# Mutating a minibinder against an ArsR-type helix-turn-helix protein

The starting design is an 87-residue minibinder, and its target is an HTH arsR-type domain-containing protein from Pseudomonadota. All structures and binding effects here are computed predictions, not laboratory measurements.

Target sequence: MTPTPPPPSCDALPQLPDAVLEQVADHFRVLGEPTRLQILQWLGAGERNVGELAQLCGCSMANVSRHLALLTRHGLVLREMRGQNAYYRRADGSVDVLCDRVCDHIGRHFERRRAGSAPSGNTGS

Starting design: SREALKRRYREGLRAQREVVRRAGLDPREVRRAYEDAAAEYGEPIAYREGDLEEEVDLDGLDEDDLRQVNAELERAIRRLERVARAR

Predicted structure:
């Protein structure tokens, strides 16, 4: 007996023009770099310059500067000159919403794997 | 001066491109050389396609920072030259 297929979702993803799909894919490629995500995390606590981010992330100034240029070009951070140094801050909270959703999904997936491996009776706090 | 350090950096980028061109290095060889140079700083993550094509924001760096990015570039060029000679 074949089960009845579910009704169509009202939230079905609309078809996007190819140019928009490419922009969306490119945006995810920008976010698909752990160092750039680390930079965004540090900028959540306040604005910072290249030197500070290089120290915090443990990578070269040139690398951080190139990451920030890419983030700026895609509207994820904003640049402001202060004296001889550029300072950066997050453009808005949209990246946080996206990252929270991804982390929640990863966490649910990981919890299913842990539960399938062994029951936990010893978990502390 | 900052202007002299910026000019030195831009000249260094031209020198880097010349090494790549003369040795016929493909993008994977260039990326690997930069990854090897980055490992000296404890960077654990491989470069993605296009990451090395972004420009360093020289106007946003003070004089000490400009000296540091010049030193970083010189090290990367030496790595590229070693890869070129190993061909």
């Amino acid at each position: 007996m074949t089960p009845t297929p579910p009704p169509p979702s009202c939230d079905a993803l609309p078809q996007l023009p190819d140019a928009v799909l490419e922009q969306v894919a490119d945006h995810f490629r920008v976010l698909g770099e752990p160092t750039r995500l680390q930079i965004l995390q540090w900028l959540g606590a306040g604005e910072r310059n290249v030197g500070e981010l290089a120290q915090l992330c443990g990578c070269s100034m040139a690398n951080v500067s190139r990451h920030l240029a890419l983030l700026t070009r895609h509207g994820l951070v904003l640049r402001e000159m202060r004296g001889q140094n550029a300072y950066y801050r997050r453009a808005d909270g949209s990246v946080d919403v996206l990252c929270d959703r991804v982390c929640d999904h990863i966490g649910r997936h990981f919890e299913r794997r842990r539960a399938g491996s062994a029951p936990s009776g010893n978990t502390g706090s | 001066s900052r202007e002299a350090l910026k000019r030195r950096y831009r000249e260094g980028l031209r020198a880097q491109r010349e090494v790549v061109r003369r040795a016929g290095l493909d993008p994977r060889e260039v990326r690997r050389a930069y990854e090897d140079a980055a490992a000296e700083y404890g960077e654990p993550i491989a470069y993605r396609e296009g990451d090395l094509e972004e420009e360093v924001d020289l106007d946003g760096l003070d004089e000490d920072d400009l000296r540091q990015v010049n030193a970083e570039l010189e090290r990367a060029i030496r790595r590229l030259e070693r890869v070129a000679r190993a061909r």

The binder meets the target mainly through a long loop and helix 3. In the loop, E43 hydrogen-bonds to target N63, while R48, D51, E54 and D57 form salt bridges with target E33, R36, R73 and R79, respectively. V56 and L61 add nonpolar packing, and G60 pairs its backbone with target A86. Binder helix 3 gathers around target M61, and R2 in helix 1 rests on target Q84.

Each mutant is built on the working design, the best so far, and compared with it.

## 1. Q to E at position 68, E to Q at position 72

The mutant is predicted to bind far less tightly than the working design and is dropped. In binder helix 3, Q68 packs on target M61, while E72 lies against target S60 and hydrogen-bonds to the backbone of target M61 and A62. The mutant has no reliable placement. A carboxylate suits the exposed NH groups at the start of a helix, so neutralizing E72 may be costly, but neither mutation is tested alone.

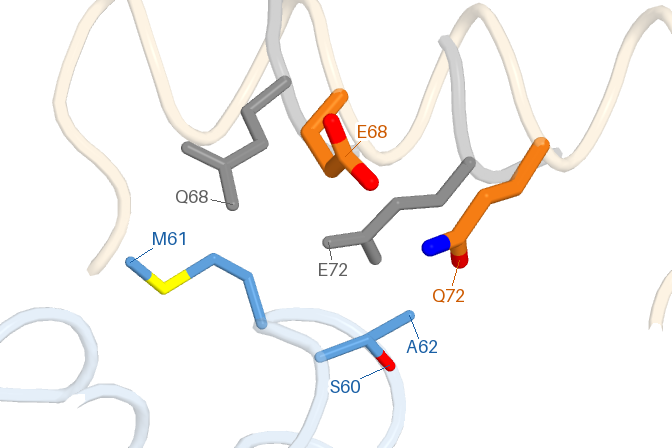
Q to E at position 68 and E to Q at position 72 near target S60, M61 and A62, with old side chains gray, new ones orange and target residues blue. Only one of the repeated predictions is pictured each time, with dashes for its possible hydrogen bonds; the description keeps to bonds found in a majority of the models.

## 2. I to G at position 45, D to Q at position 65

This mutant is predicted to bind more avidly and becomes the working design. Loop residue I45 only grazes target E33, and glycine makes no lasting contact. In helix 3, Q65 keeps the packing on target M61 and adds a hydrogen bond to target N85. The binder shifts, bringing its P44 onto target G58 and its L52 onto target R66. Either mutation could be responsible.

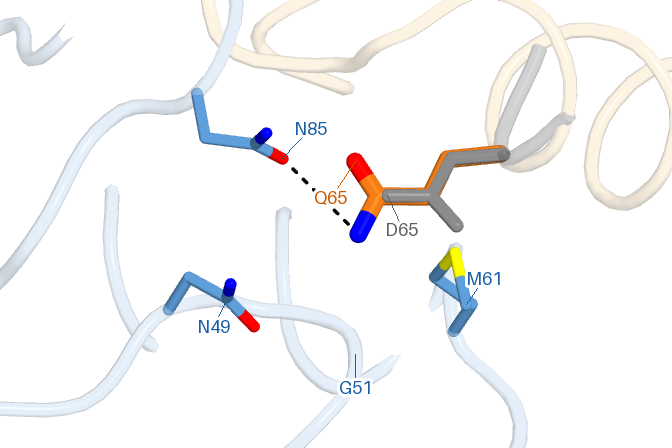
D to Q at position 65, with target N49, G51, M61 and N85.

## 3. G to R at position 60

The predicted effect on binding is unfavorable, so G60 stays. The arginine keeps this loop position's backbone hydrogen bond to target A86 and adds packing on target R79, M81 and A86. However, it puts positive charge beside target R79, and binder D57 loses its bonds to target R79 and Y88. Repulsion and crowding plausibly outweigh the extra packing.

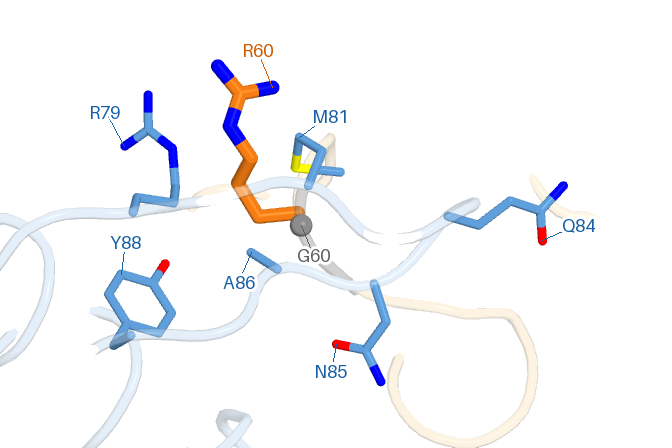
G to R at position 60, with target R79, M81, Q84, N85, A86 and Y88.

## 4. R to Y at position 2, E to P at position 54

Set against the working design, this mutant shows inferior predicted binding and is discarded. Y2 rests on target Q84 as R2 does. In the loop, P54 touches target A69 and L70 but gives up the glutamate's packing on target R66 and salt bridge to target R73. Proline also restricts the backbone, making it the likelier cause, though the pair is not separated.

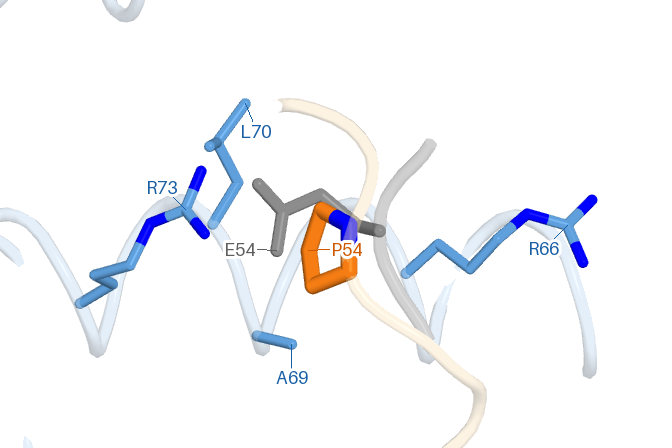
E to P at position 54, with target R66, A69, L70 and R73.

## 5. D to E at position 51, Q to T at position 65

The modelled complex is less tight, and neither mutation is kept. Loop residue D51 only brushes target R66, whereas the longer E51 hydrogen-bonds to target H67. T65 still packs on target M61 but loses the bond to target N85. Binder R48 gains a salt bridge with target E33 as binder P44 leaves target G58. These trades do not single out a cause.

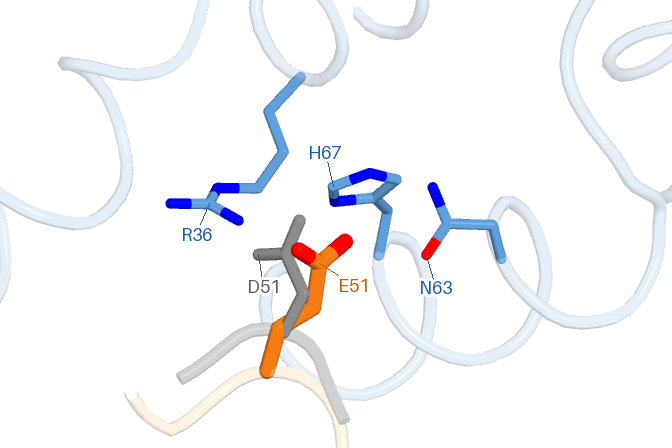
D to E at position 51, with target R36, N63 and H67.

## 6. E to Y at position 55

The mutant is expected to bind less avidly, so E55 remains. This loop position makes only glancing contact, with target R66 and A69 as glutamate and with target S65 and R66 as tyrosine. The binder shifts, taking its L52 off target R66 and its E54 off target R66 and L70. The ring seems to unsettle its neighbors without finding a seat of its own.

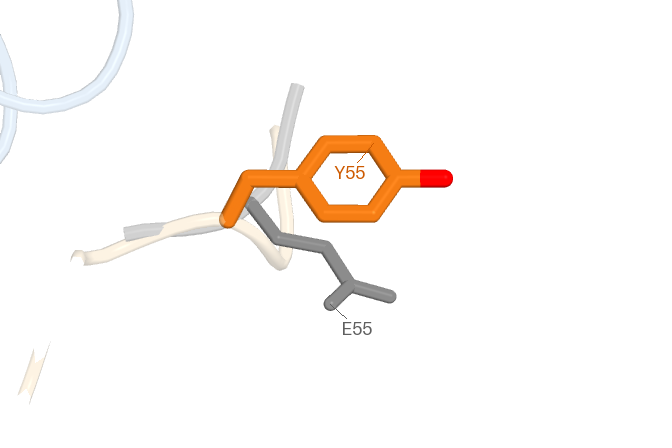
Close-up of E to Y at position 55, with no target residue near enough to draw.

## 7. R to K at position 2

The computed effect on binding is essentially null, and R2 is retained. Lysine keeps the positive charge in helix 1 but scarcely reaches target Q84, where arginine packs. That contact apparently contributes little.

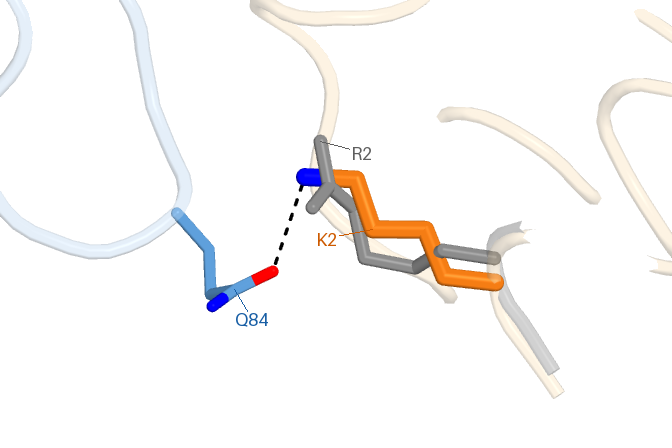
R to K at position 2, with target Q84.

## 8. D to L at position 57

Predicted binding is far inferior to the working design's, and D57 stays. This loop residue bonds through the backbone to target S65, forms a salt bridge with target R79 and hydrogen-bonds to target Y88. Leucine merely packs on target S65. The binder moves, and its P44 and E54 lose packing. A bulky nonpolar group appears ill suited to this polar site.

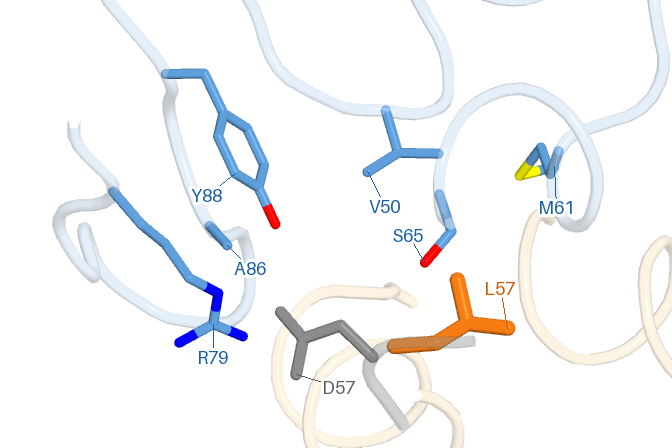
D to L at position 57, with target V50, M61, S65, R79, A86 and Y88.

## 9. L to A at position 61

The complex is predicted to be much weaker, so the leucine is kept. Binder L61 reaches from the loop to target V50, and with alanine no dependable binding arrangement emerges. A methyl group is probably too short to maintain this hydrophobic anchor.

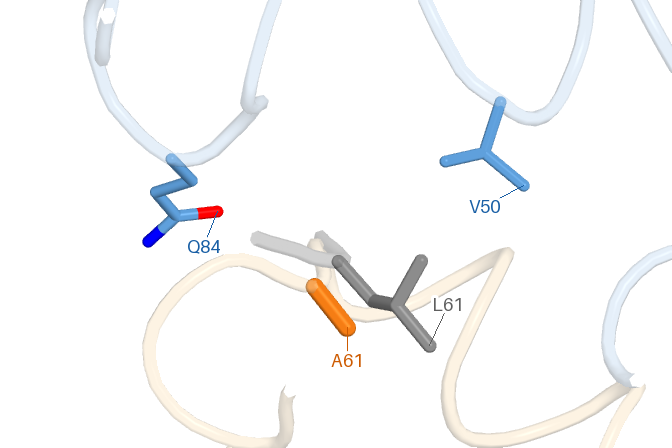
L to A at position 61 near target V50 and Q84, with the mutant laid onto the earlier design's pose.

## 10. Q to D at position 65, V to A at position 69

This mutant is expected to bind far less avidly and is dropped. In helix 3, D65 keeps the packing on target M61 but loses the bond to target N85. V69 covers target M61 and A62, whereas alanine holds no steady contact. Binder P44 and L52 also lose packing, although binder R48 gains a salt bridge with target E33.

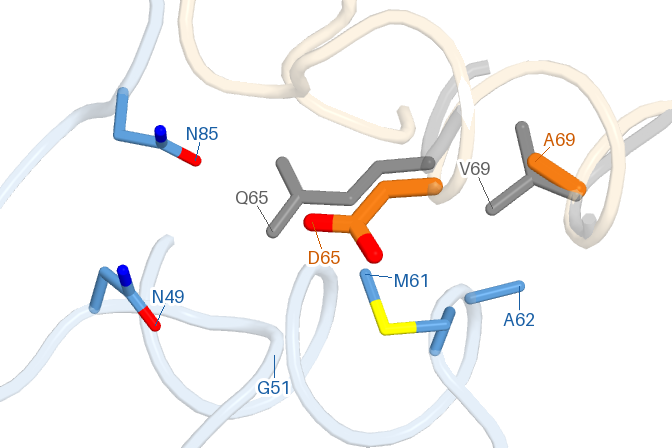
Q to D at position 65 and V to A at position 69, with target N49, G51, M61, A62 and N85.

## 11. Q to D at position 65

The predicted effect is negligible, and Q65 stays. Aspartate again packs on target M61 without bonding to target N85, so that bond looks dispensable. The large loss in mutant 10 therefore points to the removal of binder V69's nonpolar bulk. This mutant also differs from the starting design only by G45, which suggests that glycine drives the gain in mutant 2, perhaps by letting the loop resettle.

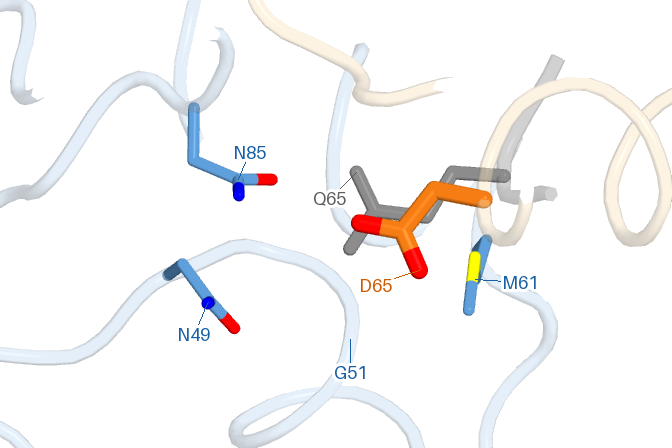
Q to D at position 65, with target N49, G51, M61 and N85.

## 12. D to T at position 57

Predicted binding is about the same as the working design's, which keeps D57. Threonine preserves the backbone hydrogen bond to target S65 but loses the bonds to target R79 and Y88. Binder D59 gains a backbone hydrogen bond to target R79, while binder L52 leaves target R66. Negative charge at position 57 is thus not essential, and leucine's penalty more likely reflects its bulk or the lost bond to target S65.

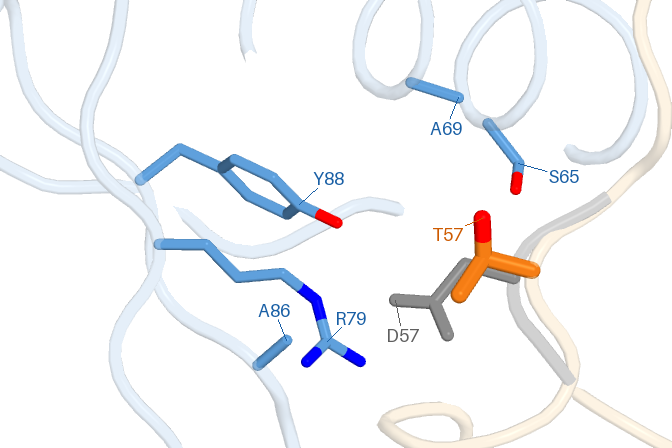
D to T at position 57, with target S65, A69, R79, A86 and Y88.

## 13. E to L at position 54

The complex is predicted to be tighter, and this mutant becomes the working design. Leucine gives up the salt bridge to target R73, keeps the packing on target R66 and L70, and adds a backbone hydrogen bond to target R66. Binder L52 leaves that arginine, but binder Y47 now bonds to target S60 and binder R48 engages target E33 and P34. Leucine plausibly suits the nonpolar surface formed by target L70 and the stem of R66.

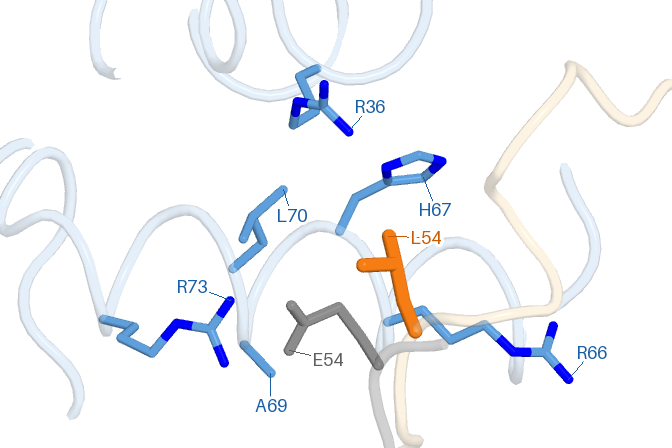
E to L at position 54, with target R36, R66, H67, A69, L70 and R73.

## 14. R to Y at position 2, D to H at position 51

This mutant is expected to bind much less avidly and is discarded. Y2 keeps the packing on target Q84 and adds a hydrogen bond. In the working design, D51 packs on and bonds to target N63, despite the like charge of target E33 nearby. H51 only skims target R73. The binder shifts, and its P44 and Y47 lose their contacts, suggesting trouble in the loop.

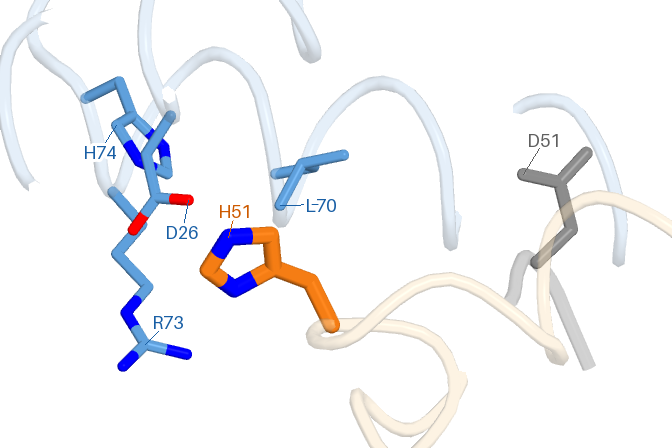
D to H at position 51 near target D26, L70, R73 and H74, with the old binder laid onto the new pose.

## 15. L to K at position 13, L to V at position 54

The computed effect on binding is strongly unfavorable, and both leucines stay. Position 13 in helix 1 makes no steady target contact with either residue. V54 packs on target A62 and R66, losing target L70 and the backbone bond to target R66. As the binder shifts, its R2 gains hydrogen bonds while its P44 and Y47 lose contacts. Valine may be too short, or K13 may disturb the binder's fold.

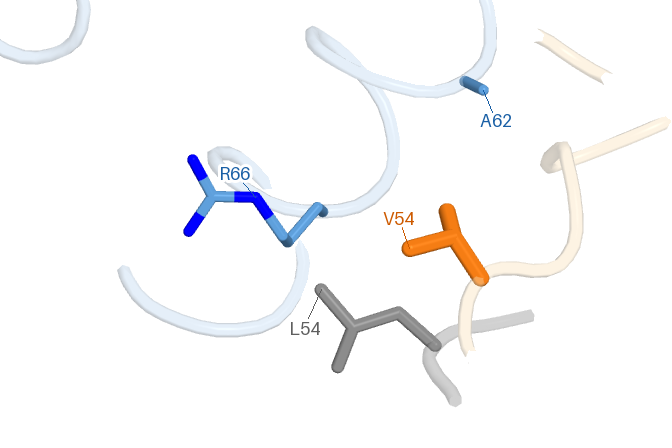
L to V at position 54 near target A62 and R66, with the old binder laid onto the new pose.

## 16. D to H at position 51

Predicted binding is far inferior, so D51 stays. Histidine bonds to target R36 instead of N63. Binder R48 loses target E33 and P34, binder P44 leaves target G58, and binder E49 comes near the like charge of target E33. The ring seems to disorganize the loop, and this mutation alone could account for the loss in mutant 14.

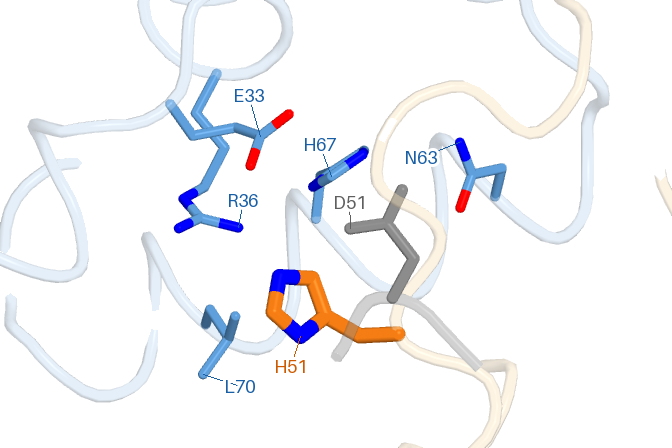
D to H at position 51, with target E33, R36, N63, H67 and L70.

## The final design

The best design is mutant 13, which carries I to G at position 45, E to L at position 54 and D to Q at position 65. It is predicted to bind far better than the starting design, with a confidently modelled interface.

Final sequence: SREALKRRYREGLRAQREVVRRAGLDPREVRRAYEDAAAEYGEPGAYREGDLELEVDLDGLDEDQLRQVNAELERAIRRLERVARAR

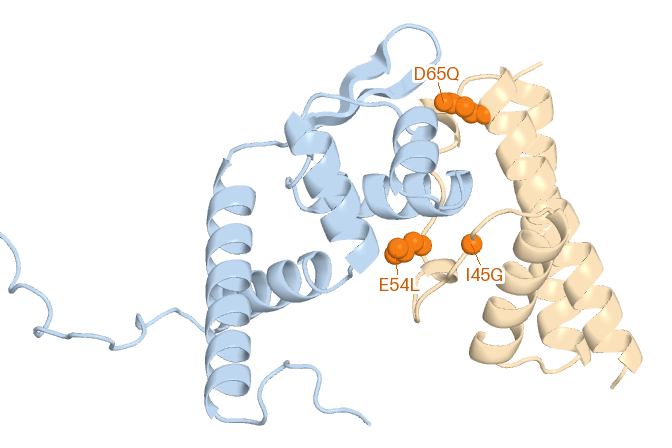
The final complex, with the target pale blue, the binder pale orange and side chains that differ from the start as orange spheres.

## What the target wants

The predictions favor nonpolar side chains of sufficient reach at three binder positions: L54 on target R66 and L70, L61 on target V50, and V69 on target M61 and A62. Around them, they favor small residues in the loop: glycine at 45 and 60, aspartate at 51 beside target N63, and aspartate or threonine at 57, keeping the backbone bond to target S65. Binder Q68 and E72, tested only together, are best retained around target M61. Position 65 accepts glutamine or aspartate, and position 2 accepts arginine or lysine.

The predictions disfavor shrinking position 61 or 69 to alanine, placing rings at 51 or 55, putting leucine at 57, and bringing arginine at 60 up against target R79. An added contact or salt bridge appears to matter less than keeping the whole loop seated.